User: What is the target?

Model: It is a bacterial Endonuclease V, a DNA repair enzyme. The site lies mostly on helices, with some strand and loop residues alongside.

User: The binder is a nanobody, and both chains are numbered sequentially, without an antibody scheme.

Target: MKLAVDAYYVGSKAKVVGVLFENFSDEKPIKTISKAVGDVAPYESGSFYKRELPCIVSLLQDLDVRDISLIVIDGFVYLDDEGGYGLGGHLYEHLERRVQIVGVAKSPFKGSCKLVREICRGGSKRPLFVSAIGMDIDEAARLVKGMSGEFRMPGLLKILDDETKTEF

Starting nanobody: QLQLVESGGGLVQPGGSLRLSCEASGFDFYIYDMGWYRQAPGKQRELVAYITLFSDTNYADSVKGRFTISRDNAKNTVYLQMNSLRPEDTAIYYCAKRSLFSRDDEGDYWGKGTPVTVSS

Modelled complex:
């Protein structure tokens, strides 16, 4: 079982959503789960993960994480080509390196090209930016490129994004 | 080095109160669920209460309404306020760090414990 996860923030509150799926090519989620959390940390430059990581961890508490082999996040595994951790790297360590992490971002990563892959989907000239830990990055990029949907954003990730923006 | 240090145990009369503290170090306290467990003489260790990283709480039926778990992330500390104590609450009380991969009754890492004796 695989999970795609994201959060949407309003003030000090967040809605955290997960989409469970079996294969990257799946058209529909097996299940969608969500959780409202309060008292999230304010945004901090250079420590962005400190706001989102607790939200993701809280959602994972509603699952048996032993059944989860891979998590897709909105963001990056690494901050730079030197291997400094972003959100995905910190999540990987928190999960004791037992769960593969794939980061999918919509904006370019500053100064990095070795630990990120660009992919284009659905005829779009604006690439998605893929990073990975616990698996080969070129395989992660291939899997994300092959996800269902005719647009830049994979269908499953669009479902995820839409759900984060519904009412708590 | 990961450490959990319990304090606040002691001898108390039935109907009395105690407040246990557990100071944590060596890990990112704020992102973990924390729990209190106890082991009475001749019995298995049992869950007393846990508190999530967002301060949601859960209690064993035997202590519900009498015990309150809380946390202070600024001090890396979890507390157990124990009121209306009974002789059957006599046990060694352990603080525990909870893992996403553990069952509720297993804890990831344990402190050394603080003894509590409720006796007239």
């Amino acid at each position: 079982m695989k999970l795609a996860v994201d959060a949407y923030y309003v003030g000090s509150k967040a809605k955290v959503v997960g989409v469970l799926f079996e294969n990257f090519s799946d058209e529909k989620p097996i299940k969608t789960i969500s959780k409202a959390v309060g008292d999230v940390a304010p945004y901090e430059s250079g420590s962005f993960y400190k706001r989102e990581l607790p939200c993701i961890v809280s959602l994972l508490q509603d699952l048996d994480v032993r059944d989860i082999s891979l998590i897709v996040i909105d963001g990056f595994v690494y901050l730079d080509d030197e291997g400094g951790y972003g959100l995905g790297g910190h999540l990987y360590e928190h999960l004791e390196r037992r769960v593969q992490i794939v980061g999918v971002a919509k904006s370019p990563f500053k100064g990095s090209c070795k630990l990120v892959r660009e992919i284009c989907r659905g005829g779009s000239k604006r690439p998605l930016f893929v990073s990975a830990i616990g698996m080969d990055i070129d395989e992660a990029a291939r899997l994300v490129k092959g996800m269902s949907g005719e647009f830049r954003m994979p269908g499953l990730l669009k479902i995820l994004d839409d759900e984060t923006k519904t009412e708590f | 080095q990961l450490q959990l240090v319990e304090s606040g145990g002691g001898l108390v009369q039935p109907g009395g109160s105690l407040r246990l503290s557990c100071e944590a170090s060596g890990f990112d306290f704020y992102i973990y669920d924390m729990g209190w467990y106890r082991q009475a003489p001749g019995k298995q260790r049992e869950l007393v209460a846990y508190i999530t990283l967002f301060s949601d709480t859960n209690y064993a039926d035997s202590v519900k309404g009498r015990f309150t778990i809380s946390r202070d992330n600024a001090k890396n500390t979890v507390y157990l306020q124990m009121n209306s104590l009974r002789p059957e609450d006599t046990a060694i009380y352990y603080c525990a760090k909870r893992s996403l991969f553990s069952r509720d009754d297993e804890g990831d890492y344990w402190g050394k414990g603080t003894p509590v004796t409720v006796s007239s």

Model: The structures and binding effects that follow all come from computation, not measurement. Each step is compared with the baseline, the best design so far.

User: In CDR3, binder F101 rests against target V65, L95, E96 and R98. Does F to Q at position 101 do anything to binding at all?

Model: Yes, it is predicted to weaken it. Glutamine leaves those residues for target R66, probably because a polar amide cannot replace the ring's broad nonpolar face.

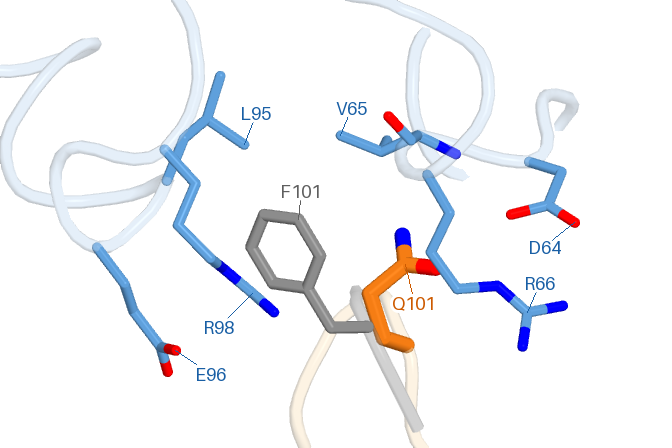
F to Q at position 101, with the old side chain gray, the new one orange, and target residues including V65, R66 and L95 blue. Each close-up shows one of several predicted models, with close polar atoms joined by dashes; the text follows the consensus of the predictions, so the two can differ.

User: Binder D28, in CDR1, has no stable contact. Would the nanobody bind better or worse after D to E at position 28?

Model: Neither, predicted binding is similar. The longer acid only grazes target H90, apparently too little to matter. D28 stays.

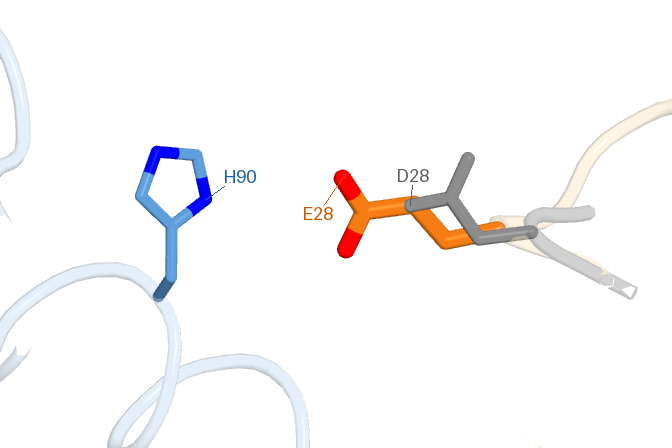
D to E at position 28, with target H90.

User: Binder Y30, in CDR1, lies against target P54. Does Y to D at position 30 undermine what the baseline does well?

Model: Yes, the predictions say it does. Aspartate finds no lasting contact. Binder D28 gains a salt bridge to target K50, but that seems not to repay the loss of a ring against proline.

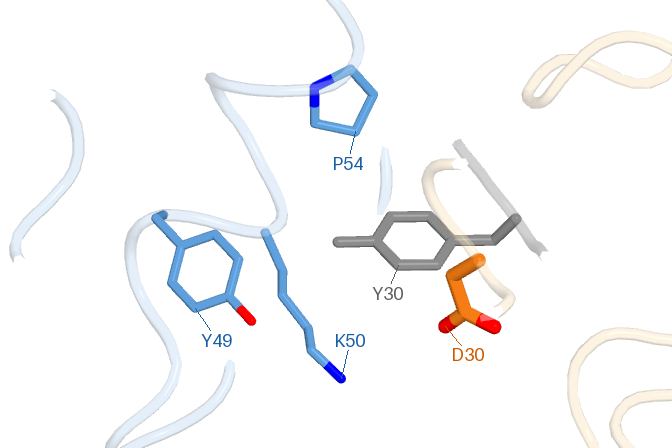
Y to D at position 30, with target Y49, K50 and P54.

User: Binder Y32 touches and hydrogen-bonds to target H94, while binder L100 meets target V57, L60, Q61 and V65. Would Y to P at position 32 plus L to Y at position 100 likely compromise the hold?

Model: Yes, the predicted hold is far worse, and no reliable bound arrangement emerges. Proline may distort CDR1, or tyrosine may crowd leucine's spot, but their effects cannot be separated.

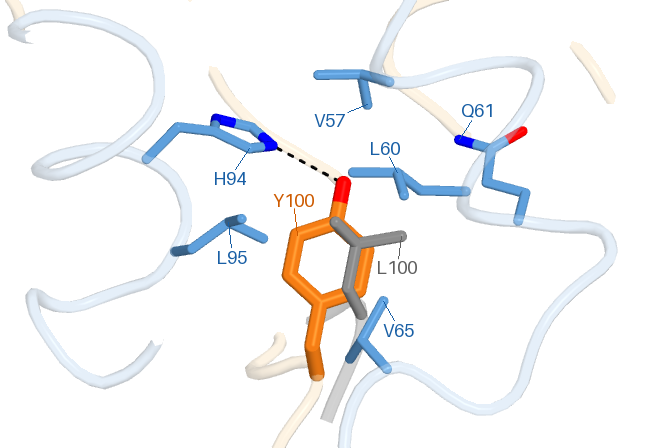
L to Y at position 100, with target V57, L60, Q61 and V65.

User: Back at binder Y30, against target P54, does Y to E at position 30 affect binding?

Model: Yes, it weakens predicted binding. The placement is too uncertain to give contacts, though an acid again seems a poor substitute for the ring.

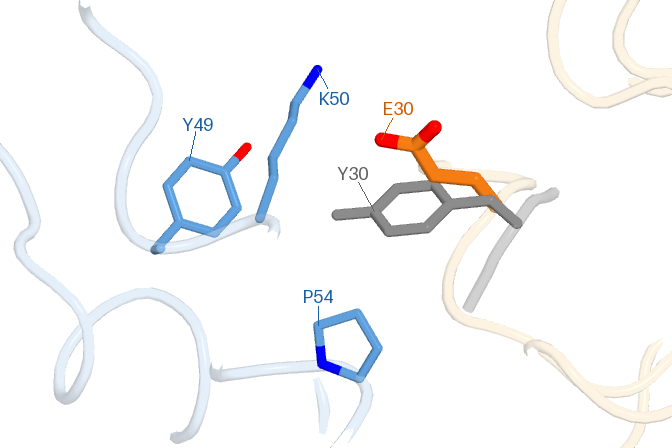
Y to E at position 30, with target Y49, K50 and P54.

User: Given binder Y32's hydrogen bond to target H94, would binding be better or worse after Y to F at position 32?

Model: Much worse, as modelled, with no dependable docking. Only the hydroxyl is removed, which suggests that its bond to the histidine matters.

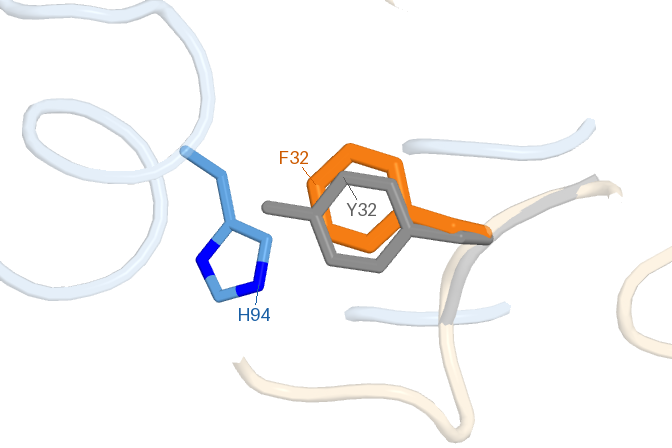
Y to F at position 32, with target H94.

User: Binder L53, in CDR2, touches target P54, V57 and S58, and binder F101 covers the patch around target L95. Does L to S at position 53 with F to Q at position 101 undermine the baseline?

Model: Yes, severely in the predictions, which cannot place the nanobody reliably. Glutamine alone costs less, so losing leucine's nonpolar contact probably adds to the damage.

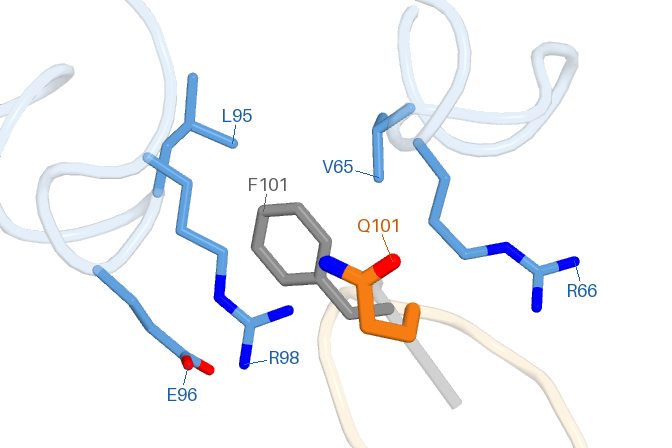
F to Q at position 101, laid onto the earlier design's pose, with target V65, L95, E96 and R98.

User: Binder I31, in CDR1, sits among target L53, P54 and H94. Would I to V at position 31 compromise the hold?

Model: Unlikely; the hold is predicted to tighten, and this becomes the baseline. Valine keeps the same neighbours, while binder F54 loses touch with target C55. A smaller side chain may fit more easily, but the contacts do not explain the gain.

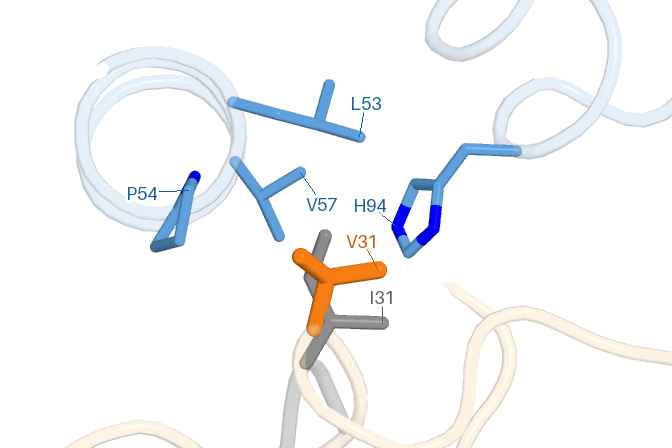
I to V at position 31, with target L53, P54, V57 and H94.

User: Binder Y30 now touches target K50 as well as P54. Does Y to L at position 30 do anything to binding?

Model: Yes, computed binding weakens sharply, and the docking becomes uncertain. Being nonpolar is apparently not enough here; the flat shape of a ring may be needed.

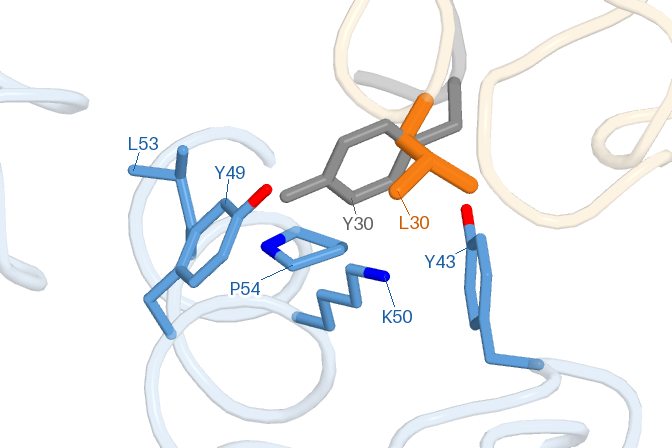
Y to L at position 30, with target Y49, K50, L53 and P54.

User: At that same contact with target K50 and P54, would binding be better or worse after Y to F at position 30?

Model: Better, by prediction, so F30 joins V31 in the baseline. It keeps those contacts and adds target Y49, suggesting that the ring settles better without its hydroxyl. Binder R103 also comes against target R66, despite their shared positive charge.

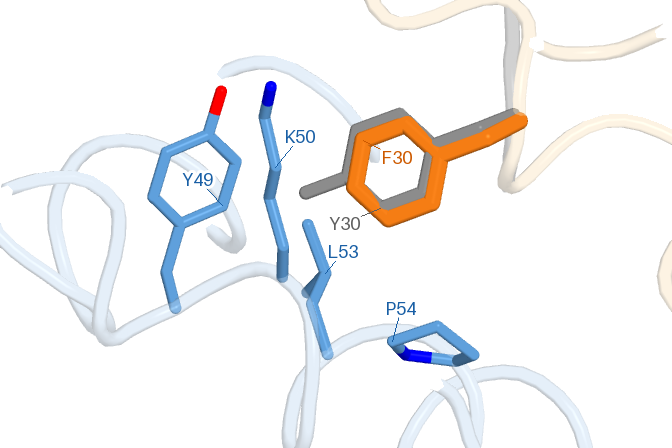
Y to F at position 30, with target Y49, K50, L53 and P54.

User: Binder F101 still meets target V65, L95, E96 and R98. Does F to L at position 101 undermine what the baseline does well?

Model: Yes, it is expected to bind less well. Leucine retains the other neighbours but loses target L95, so it probably fills the patch less completely.

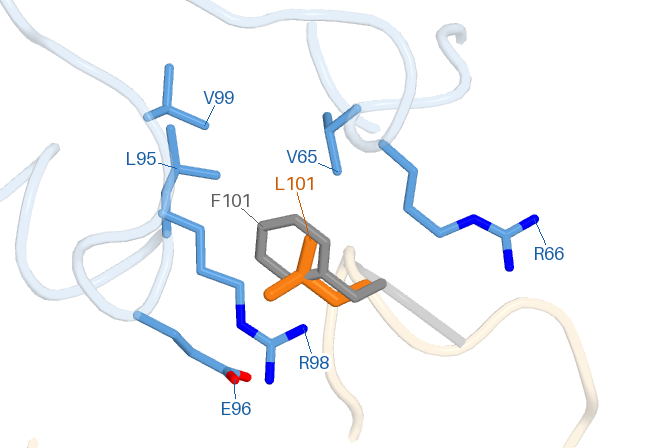
F to L at position 101, with target V65, L95, E96 and R98.

User: Binder D33 hydrogen-bonds to target Q61, and binder L53 leans on target P54 and V57. Would D to G at position 33 with L to Y at position 53 compromise the hold?

Model: Yes, the modelled hold suffers greatly, leaving no trustworthy pose. Glycine cannot supply that side-chain bond and tyrosine may be too bulky, but either or both could be responsible.

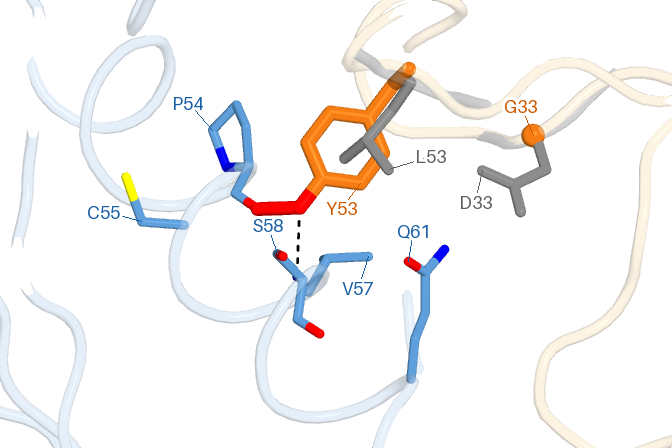
L to Y at position 53 and D to G at position 33, with target P54, V57, S58 and Q61.

User: Binder F54, in CDR2, contacts target V37, P54 and S58. Does F to N at position 54 alter binding at all?

Model: Not really, it is predicted to be neutral, so F54 stays. Asparagine hydrogen-bonds to target S58, perhaps offsetting the lost ring. Elsewhere, binder D28, L100 and R103 lose baseline contacts with target H90, H94 and R66, respectively.

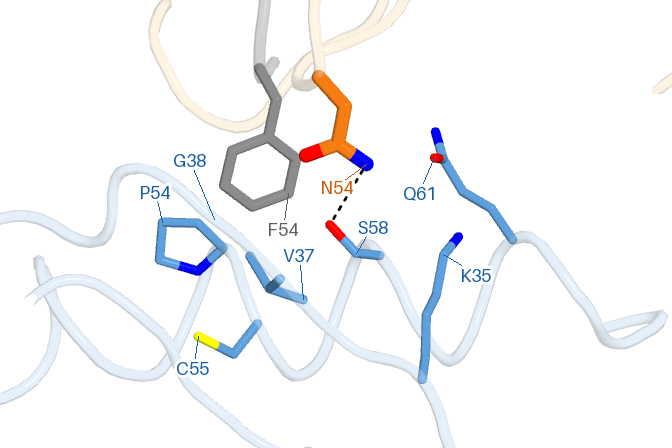
F to N at position 54, with target V37, P54, C55 and S58.

User: With binder F101 lying on target V65, L95, E96 and R98, would binding be better or worse after F to D at position 101?

Model: Far worse in the prediction, with no settled placement. Aspartate probably both strips away nonpolar contact and brings negative charge near target E96.

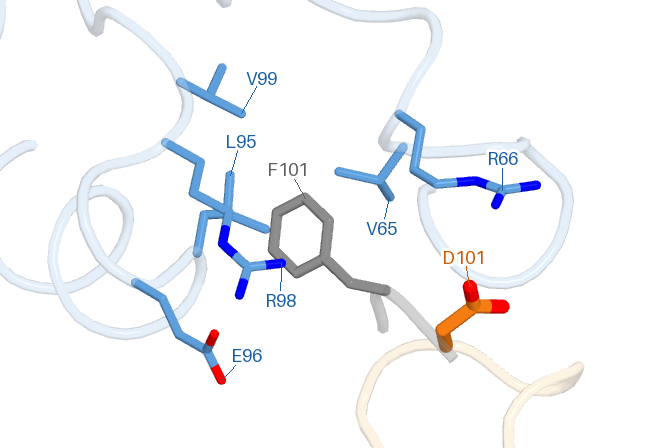
F to D at position 101, with target V65, L95, E96 and R98.

User: In this baseline, binder D28 hydrogen-bonds to target H90. Does D to R at position 28 undermine the interface?

Model: Yes, predicted binding falls steeply. Arginine still bonds to target H90 and lies against it, and binder F54 regains target C55. However, target H94 loses its hydrogen bond to binder Y32 and its contact with binder L100. The long, positive side chain may shift the neighbouring interface.

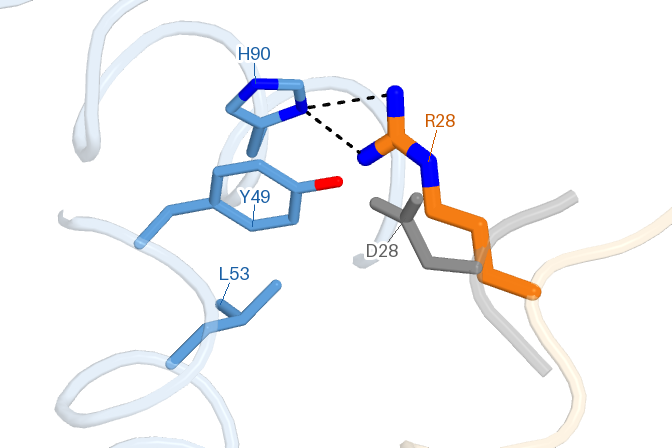
D to R at position 28, with target Y49, L53 and H90.

User: Binder D28 has that bond to target H90, while binder N58, in CDR2, has no consistent contact. Would D to E at position 28 with N to K at position 58 compromise the hold?

Model: Unlikely; the computed hold tightens, and both changes enter the baseline. Glutamate hydrogen-bonds to target Y49 and H90 and rests on Y49. Lysine makes no lasting contact, and binder L100 loses target H94. Glutamate's extra reach may help, but it is neutral alone in the starting design, so neither change can take sole credit.

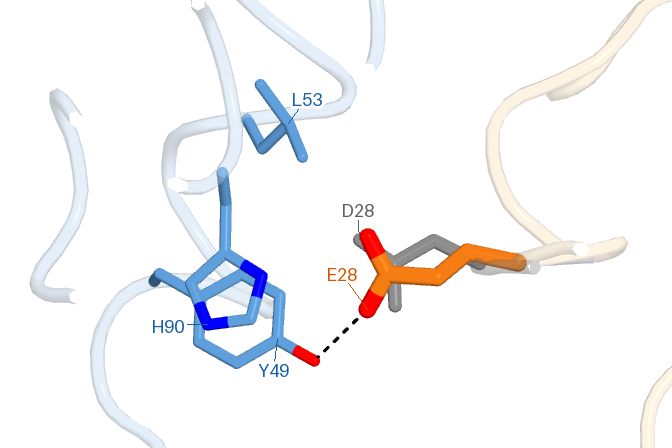
D to E at position 28, with target Y49, L53 and H90.

User: Binder V31 nestles against target L53, P54 and H94. Does V to N at position 31 do anything to binding?

Model: Yes, it greatly weakens predicted binding. Asparagine keeps only target L53, and binder E28 loses its bond to target H90. A polar amide seems ill suited to this largely nonpolar spot.

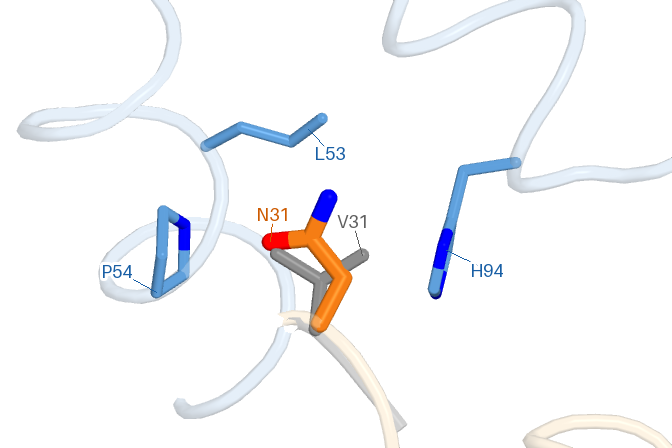
V to N at position 31, with target L53, P54 and H94.

User: Which design is best overall?

Model: The one carrying E28, F30, V31 and K58. It is predicted to bind far better than the start, with a confidently modelled interface.

Final nanobody: QLQLVESGGGLVQPGGSLRLSCEASGFEFFVYDMGWYRQAPGKQRELVAYITLFSDTKYADSVKGRFTISRDNAKNTVYLQMNSLRPEDTAIYYCAKRSLFSRDDEGDYWGKGTPVTVSS

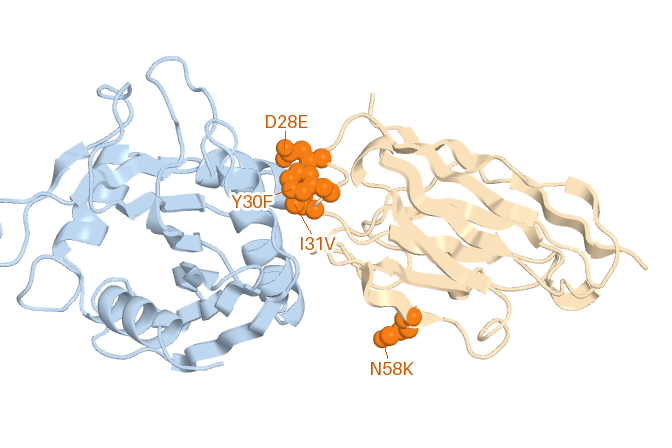
The final complex, with the target pale blue, the binder pale orange, and side chains that differ from the start as orange spheres.

User: What does this target want from a binder?

Model: The predictions favor well-fitted nonpolar side chains flanked by hydrogen bonds. In the binder's CDR1, that means an aromatic ring at 30, preferably phenylalanine, against target Y49, K50 and P54; a compact valine at 31; and tyrosine at 32, with its hydroxyl bonded to target H94. In CDR3, they favor phenylalanine at 101 against target V65 and L95. An acid suits binder position 28 near target H90, with glutamate favored when accompanied by binder K58.

Binder D33, L53 and L100 contact the target stretch from P54 to V65 and seem worth keeping, although none is changed alone. Binder position 54 accepts either phenylalanine or asparagine. The predictions argue against arginine at binder position 28, acids or leucine at 30, asparagine at 31, removing the hydroxyl at 32, and smaller or polar side chains at 101.